The target is a putative 4-hydroxy-4-methyl-2-oxoglutarate aldolase from Ilumatobacteraceae.

Target sequence: MSHAFTQLEQHDTPTIANAIQGLGIRPATSGFTRPPVGAVFPTIPAIVGRAVTVTITSFEPFDDPAAEQAAMLPLYAAVAAVEGPKIVVVQDLDQGPGCLWGEVNSTICQAMGALGVVTDGLVRDLNEVGPMGFQYLARGVGVARANTKVTSTGVPVEVGGCRFESGDIVQADRHGAVVVPGDRIDDVLAAAERVTTREQTLLDWVRSDEFDPAELADRRARH

The site is a largely nonpolar, helical surface with acidic residues in the adjoining loops. The binder is a helical miniprotein of 84 residues.

Starting binder sequence: MSEREERLLKIIEELLDMISNLLKAAEKDPDLREAFGGDYADALERLLDEFENMLETRPDPNNGDVKEIRRRIREVRDELKKFR

The two are predicted to dock like this:
Amino acid sequence: MSHAFTQLEQHDTPTIANAIQGLGIRPATSGFTRPPVGAVFPTIPAIVGRAVTVTITSFEPFDDPAAEQAAMLPLYAAVAAVEGPKIVVVQDLDQGPGCLWGEVNSTICQAMGALGVVTDGLVRDLNEVGPMGFQYLARGVGVARANTKVTSTGVPVEVGGCRFESGDIVQADRHGAVVVPGDRIDDVLAAAERVTTREQTLLDWVRSDEFDPAELADRRARH
Amino acid sequence: MSEREERLLKIIEELLDMISNLLKAAEKDPDLREAFGGDYADALERLLDEFENMLETRPDPNNGDVKEIRRRIREVRDELKKFR
Repeated sequence: MSHAFTQLEQHDTPTIANAIQGLGIRPATSGFTRPPVGAVFPTIPAIVGRAVTVTITSFEPFDDPAAEQAAMLPLYAAVAAVEGPKIVVVQDLDQGPGCLWGEVNSTICQAMGALGVVTDGLVRDLNEVGPMGFQYLARGVGVARANTKVTSTGVPVEVGGCRFESGDIVQADRHGAVVVPGDRIDDVLAAAERVTTREQTLLDWVRSDEFDPAELADRRARH
Repeated sequence: MSEREERLLKIIEELLDMISNLLKAAEKDPDLREAFGGDYADALERLLDEFENMLETRPDPNNGDVKEIRRRIREVRDELKKFR
């Protein structure tokens, strides 16, 4: 598992998405995030980890100071319960105006092996989190703290139009996130290598003295 | 002890305080106590186990601050057992 994750990290998400599409093992429109969910730190290389799925509400204030103080504990517990590299996937059921994630969540979750968060909510503390190497994929960057209440952990979530289940293998980089079929990971890696090789062969020809635009359609079809 | 290690120890202390405060609140609130039970309590025990693992694999596990945090983990684990 860890070796396969390292191999996946060698490719970007478009290459992995192309590999999965070429295998024909799921609908071409499934398994990846869409705008406005996007990467906040474009220089962080691809990360690969198991999804820790969480739903939250973000709008209604807390009734009790003890509950407010403890609001994030169920999320931290869910992160701790997963072995190895992980990515926290947070669906904001309210789509509220406040930020559900910042430096404190990033620091705690990173210490427990999380590589980043993927959310349809807002995030903040970019000056502090960027240097940590913890990736944010988010609906956007915001200013104020949300009233974040964890409602469920480990359930299927939908973020950026993509369904995530707890334990899914997720790859994320500056383009977005893609769910990698865990039972087909060797096939995906082999296909990703073929995609990379074909593209390099085509580009080498395009850059060569032998390049002829009239041949382009035929060369692309032959791969 | 490095600044990164000091920060981790402070985070563990903060989380232990949060768990302890939740357990105290749950003693007084039947709805909160019911929500706390079962799989949630199991996950908190796993979190305490992870804290212990982080402390045991350090270069100096007999450091005074580390020993104090380990004592606190045991105390919180005992408190958690009352709600299982």

Every structure and outcome here is a computed prediction, not a laboratory measurement. Each variant is built on and compared with the best design so far, called the baseline.

## Variant 1: Arg7→Leu

The Arg7→Leu variant is predicted to lose affinity. Arg7, in the binder's first helix, only grazes the target's Thr107, yet with leucine there is no reliable model of the complex. So faint a contact does not explain the loss. Arg7 stays.

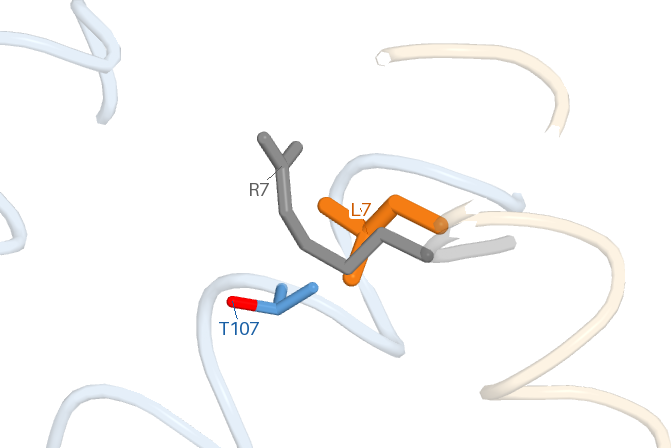
Arg7→Leu beside the target's Thr107, with the old side chain gray, the new one orange and the target residue blue. In every panel, a dashed line is a polar contact in that particular model; the text follows the consensus of the predictions, so the two can differ.

## Variant 2: Ala25→Leu and Ala43→Leu

Modeling places Ala25→Leu with Ala43→Leu below the baseline. Binder Ala25 brushes the target's Ala66, and binder Ala43, in the third helix, rests on its Ala77. The variant has no dependable bound position. The leucines may be too bulky, though neither can be blamed alone, and both are dropped.

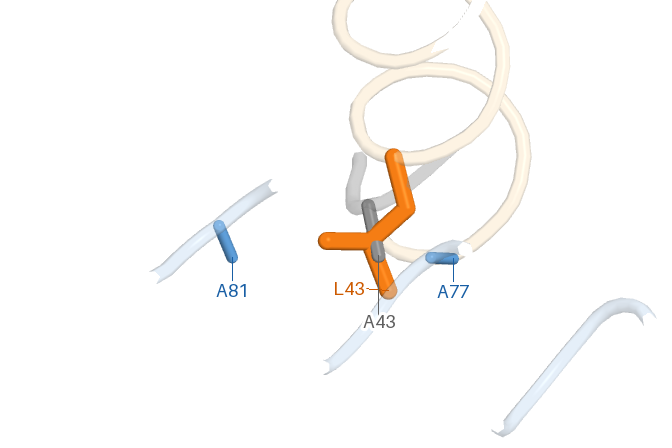
Ala43→Leu with the target's Ala77 and Ala81.

## Variant 3: Ile19→Val

When Ile19→Val is modeled, the complex is destabilized. Ile19, in the binder's first helix, lies against the target's Leu73. Valine is one carbon smaller and may cover that leucine less well, but the variant's placement is too uncertain to tell. The starting design remains the baseline.

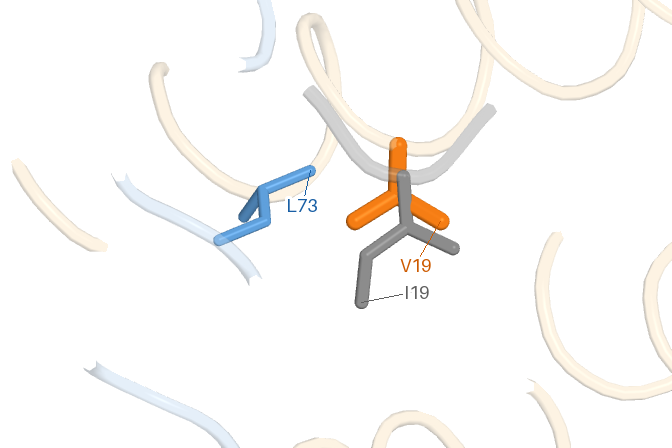
Ile19→Val with the target's Leu73.

## Variant 4: Tyr40→Thr and Ala43→Leu

For Tyr40→Thr with Ala43→Leu, we'd expect weaker binding than the baseline's. In the binder's third helix, Tyr40 sits against the target's Pro74 and Ala43 against its Ala77. After the edits, no clear binding arrangement emerges. Aromatic rings pair well with proline, so losing the ring could matter, as could crowding by leucine. Neither edit is kept.

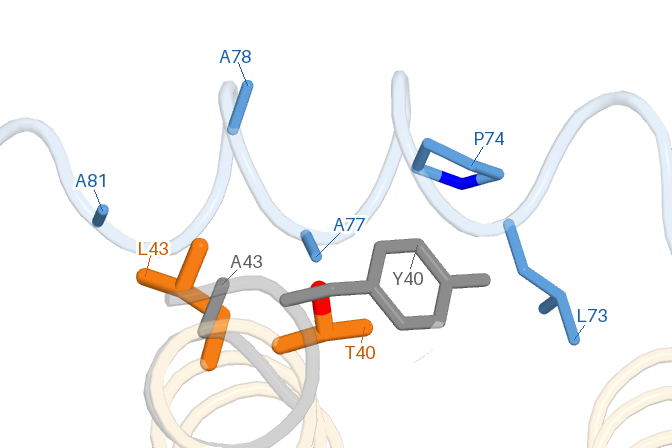
Tyr40→Thr and Ala43→Leu near the target's Leu73, Pro74 and Ala77.

## Variant 5: Ala35→Met

Ala35→Met makes the design a much stronger binder in the prediction. Neither side chain at this second-helix position touches the target consistently, so the effect appears indirect. Elsewhere, binder Leu15, Leu22 and Leu32 gain contact with the target's Leu73, Ala66 and Ala67, respectively, while binder Ile19 leaves Leu73. Methionine's flexible, nonpolar chain may adjust how the binder's helices sit together. Met35 joins the baseline.

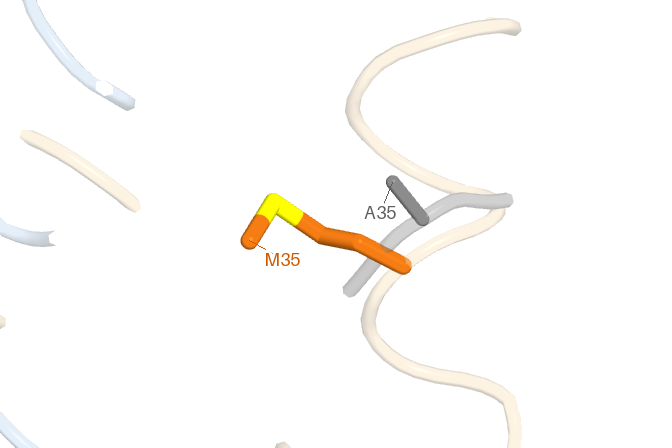
Ala35→Met, with the old binder laid onto the new pose and no target residue near enough to draw.

## Variant 6: Glu50→Ala and Asn53→His

For Glu50→Ala with Asn53→His, the predicted verdict is favorable. In the binder's third helix, Glu50 lies across the target's Ala80 and Ala81, whereas Ala50 meets just Ala80. Binder Asn53 has no lasting partner, but His53 hydrogen-bonds to the target's Glu83. Binder Phe51 and Met54 also pick up contact with the target's Met112.

Removing a charge from a nonpolar patch and adding a hydrogen bond could each help, and their effects cannot be separated. Both edits carry forward.

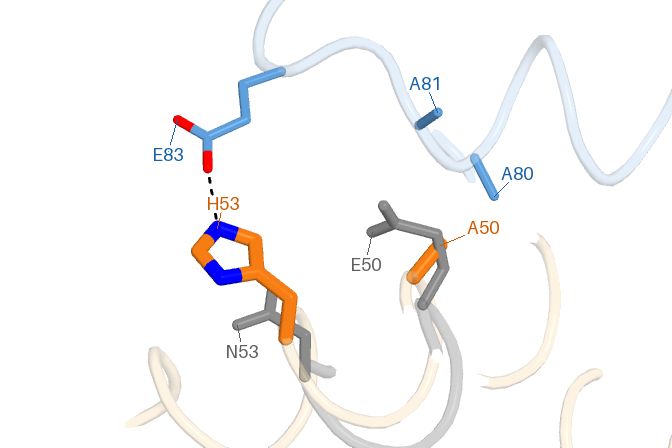
Glu50→Ala and Asn53→His with the target's Ala80, Ala81 and Glu83.

## Variant 7: Asp29→Pro and Leu44→Tyr

The variant with Asp29→Pro and Leu44→Tyr loses a great deal of predicted affinity. Proline removes a negative charge from a binder loop near the target's Asp64, which should ease repulsion. Tyrosine, like the leucine it replaces, touches the target's Leu73. However, the binder shifts, and its Tyr40 loses a hydrogen bond to the backbone of the target's Ala70. A stiffened loop or the larger ring could be responsible. Both edits are discarded.

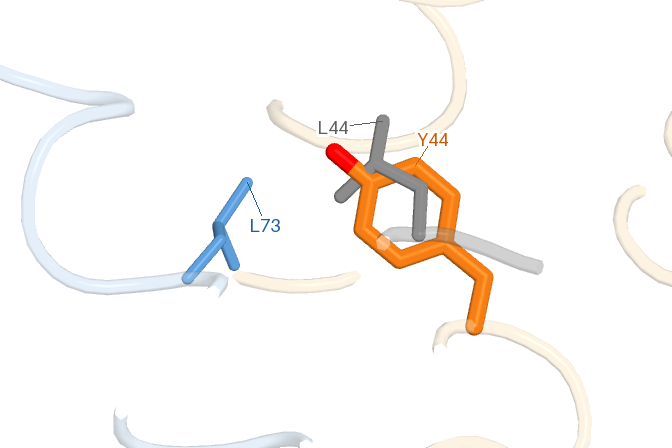
Leu44→Tyr with the target's Leu73.

## Variant 8: Met18→Trp and Ala50→Met

The calculation puts Met18→Trp with Ala50→Met far below the baseline. Binder Met18 touches the target's Leu73, and tryptophan extends this to Gln69 and Tyr76. Binder position 50 trades the target's Ala80 for Met112. Meanwhile, binder Tyr40 loses its hydrogen bond, and Leu32 and Ala43 part from the target's Ala67 and Pro74. Added bulk seems to create contacts at the expense of the existing fit, and the baseline stands.

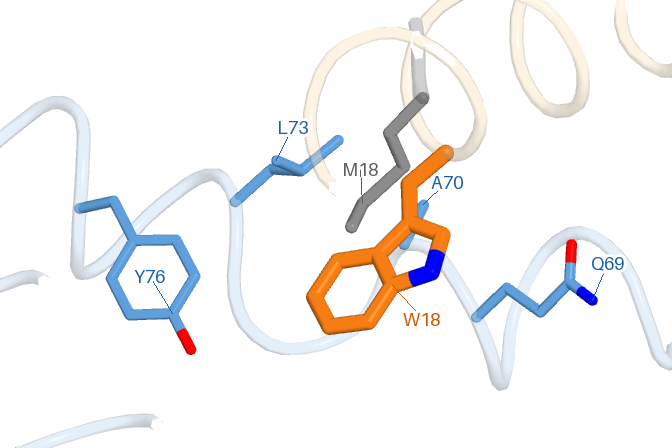
Met18→Trp with the target's Gln69, Ala70, Leu73 and Tyr76.

## Variant 9: Leu15→Gln

With Leu15→Gln, the modeled complex is greatly destabilized. Leu15, in the binder's first helix, bridges the target's Tyr76 and Ile108, while glutamine reaches only Ile108. The binder moves and loses contacts at the target's Ala67, Pro74 and Ala77, although its Arg7 gains a salt bridge to the target's Glu103. A polar amide probably fares poorly in this greasy spot. Leu15 is retained.

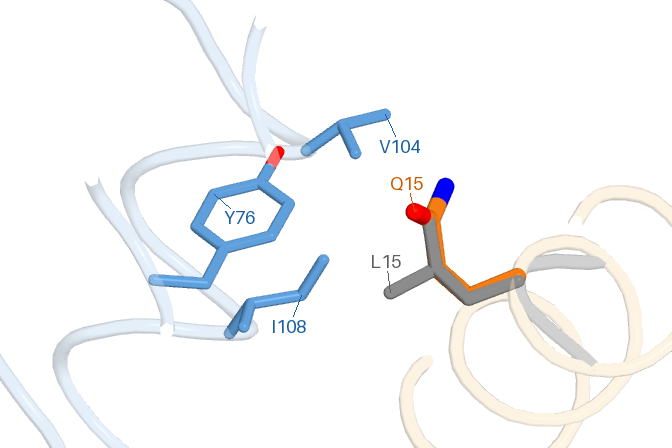
Leu15→Gln with the target's Tyr76, Val104 and Ile108, the old binder laid onto the new pose.

## Variant 10: Ile11→Val

For Ile11→Val, we'd expect stronger binding than the baseline's. In the binder's first helix, Ile11 contacts the target's Thr107 and Ile108, whereas valine contacts Ile108 and Ala111. Binder Phe51 also comes off the target's Met112. The smaller branched side chain may simply nest better here. The same substitution is unfavorable at binder position 19, which shows how much the surroundings matter. Val11 enters the baseline.

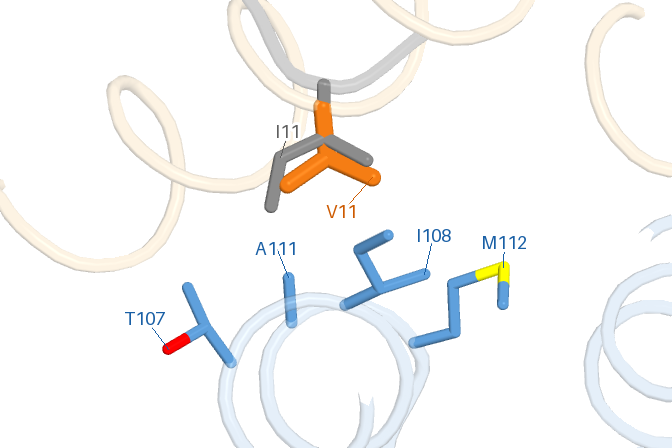
Ile11→Val with the target's Thr107, Ile108, Ala111 and Met112.

## Variant 11: Leu8→Phe and Met54→Gln

Leu8→Phe with Met54→Gln leaves a much weaker predicted binder. Binder Leu8 and Met54 both press against the target's Met112, and Met54 also covers its Ala80. Phenylalanine merely skims the target's Ala111, and glutamine hardly reaches Ala80 or Met112. Thinner nonpolar cover around Met112 is a likely cause, and both edits are dropped.

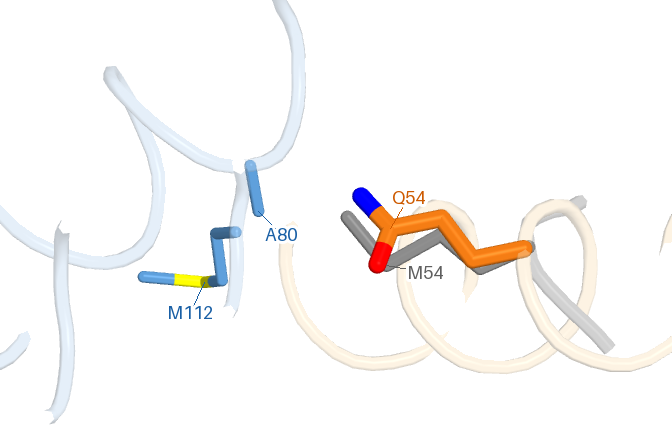
Met54→Gln with the target's Ala80 and Met112.

## Variant 12: His53→Lys

For His53→Lys, the computed verdict is neutral. Binder His53 leans on and hydrogen-bonds to the target's Glu83, while lysine forms a salt bridge with it. Charged groups give up favorable interactions with water when they pair, which may offset the attraction. The baseline keeps histidine.

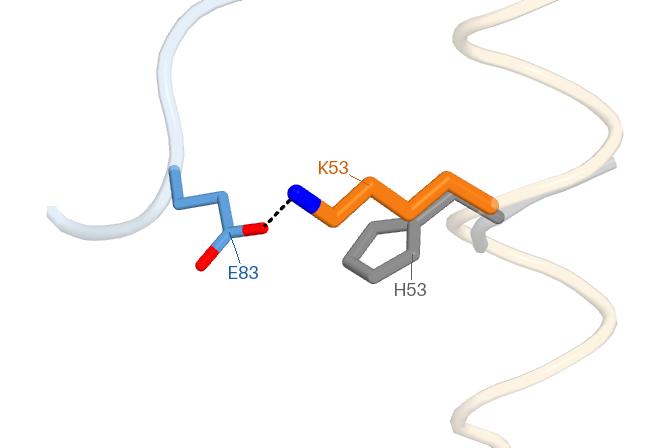
His53→Lys with the target's Glu83.

## Variant 13: Met18→Ile and Leu22→Ser

The variant with Met18→Ile and Leu22→Ser roughly keeps its predicted affinity. In the binder's first helix, isoleucine preserves methionine's contacts with the target's Gln69 and Leu73. Binder Leu22 rests on the target's Ala70, whereas serine only brushes Ala66 and Ala70. That leucine may be dispensable, unless the edits offset each other. Neither is adopted.

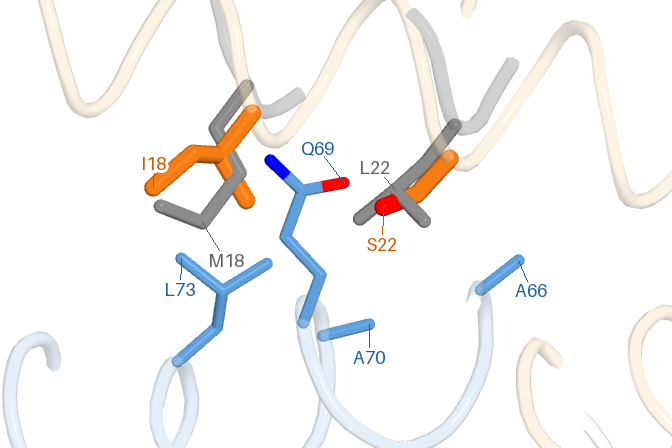
Met18→Ile and Leu22→Ser with the target's Ala66, Gln69, Ala70 and Leu73.

## Variant 14: His53→Arg

Modeling places His53→Arg about level with the baseline. Arginine exchanges histidine's hydrogen bond to the target's Glu83 for a salt bridge, and also hydrogen-bonds to the backbone of the target's Ala80. The cost of holding a long, flexible side chain still may cancel the benefit. The baseline is unchanged.

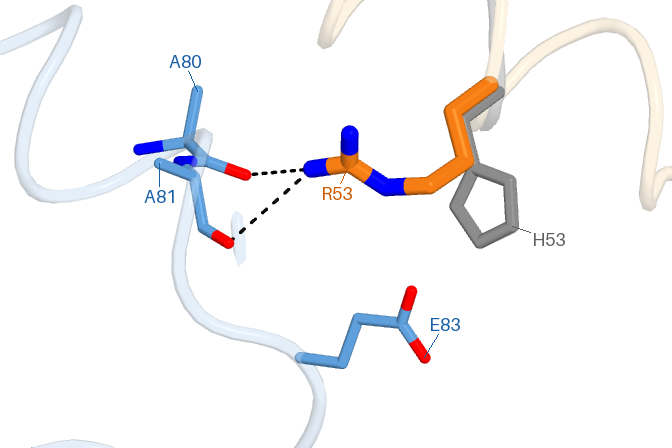
His53→Arg with the target's Ala80, Ala81 and Glu83.

## Variant 15: Leu8→Ile and Ala43→Tyr

When Leu8→Ile and Ala43→Tyr are modeled together, the complex is destabilized. Binder position 8 moves from the target's Met112 to Ala111, while tyrosine stays on the target's Pro74, as alanine does. Binder Met54 loses touch with the target's Ala80. Either less cover on Met112 or crowding by tyrosine could explain this, and neither edit is kept.

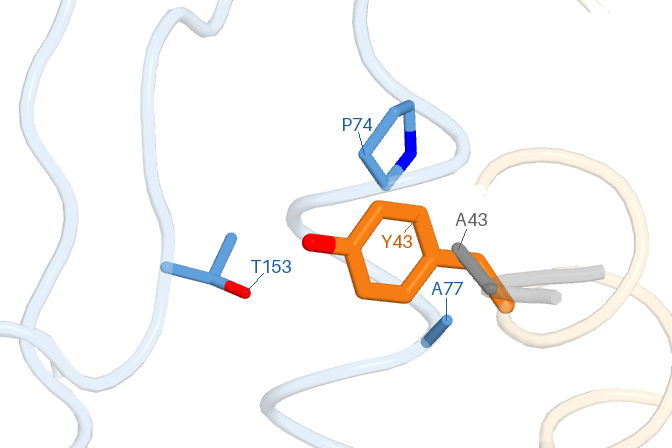
Ala43→Tyr with the target's Pro74, Ala77 and Thr153.

## Variant 16: Ala43→Ser and His53→Lys

For Ala43→Ser with His53→Lys, we'd expect stronger binding than the baseline's. Serine keeps alanine's contact with the target's Pro74, and lysine again turns the hydrogen bond with the target's Glu83 into a salt bridge. Lysine alone is neutral on this same baseline, so the gain points to serine, by itself or in concert with lysine. The contacts do not show why. Both edits are kept.

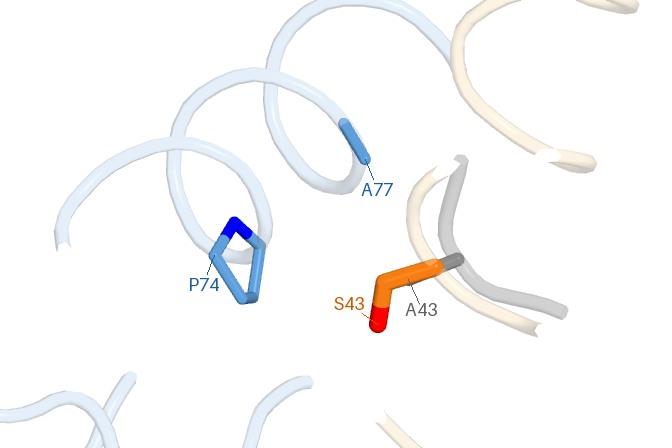
Ala43→Ser with the target's Pro74 and Ala77.

## What this target wants

The best design is variant 16, which is predicted to bind far better than the start. Relative to that design, it carries Ile11→Val, Ala35→Met, Ala43→Ser, Glu50→Ala and Asn53→Lys.

Final binder sequence: MSEREERLLKVIEELLDMISNLLKAAEKDPDLREMFGGDYADSLERLLDAFEKMLETRPDPNNGDVKEIRRRIREVRDELKKFR

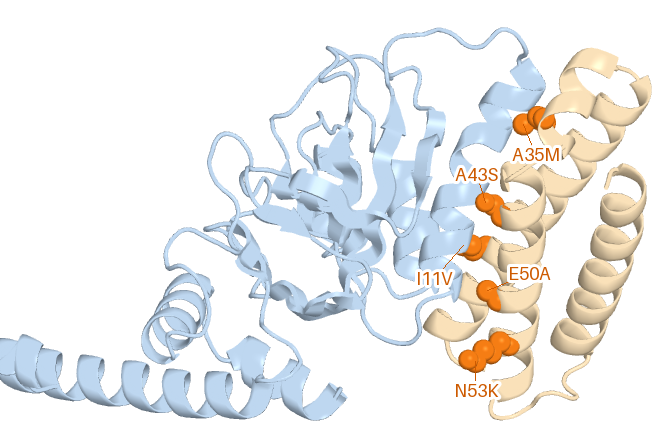
The final complex, with the target pale blue, the binder pale orange and side chains that differ from the start as orange spheres.

The predictions favor a closely fitted, mostly nonpolar face. On the binder's first helix, that means compact Val11 against the target's Ile108 and Ala111, and hydrophobic Leu15 against its Tyr76 and Ile108. Binder Ile19 and Leu44 cover the target's Leu73, Leu47 covers its Ala77, and Met54 covers its Ala80 and Met112. Binder Tyr40 supplies a ring for the target's Pro74 and a hydrogen bond for its Ala70 backbone.

They also favor small side chains at binder positions 43 and 50, methionine at 35 despite its lack of a steady target contact, and a partner for the target's Glu83 at 53, where histidine, lysine and arginine do about equally well when compared directly.

The predictions argue against leucine at binder position 7, glutamine at 15 and valine at 19. With less certainty, because those edits come in pairs, they discourage uncovering the target's Met112 or adding bulk at binder positions 18, 43, 44 and 50.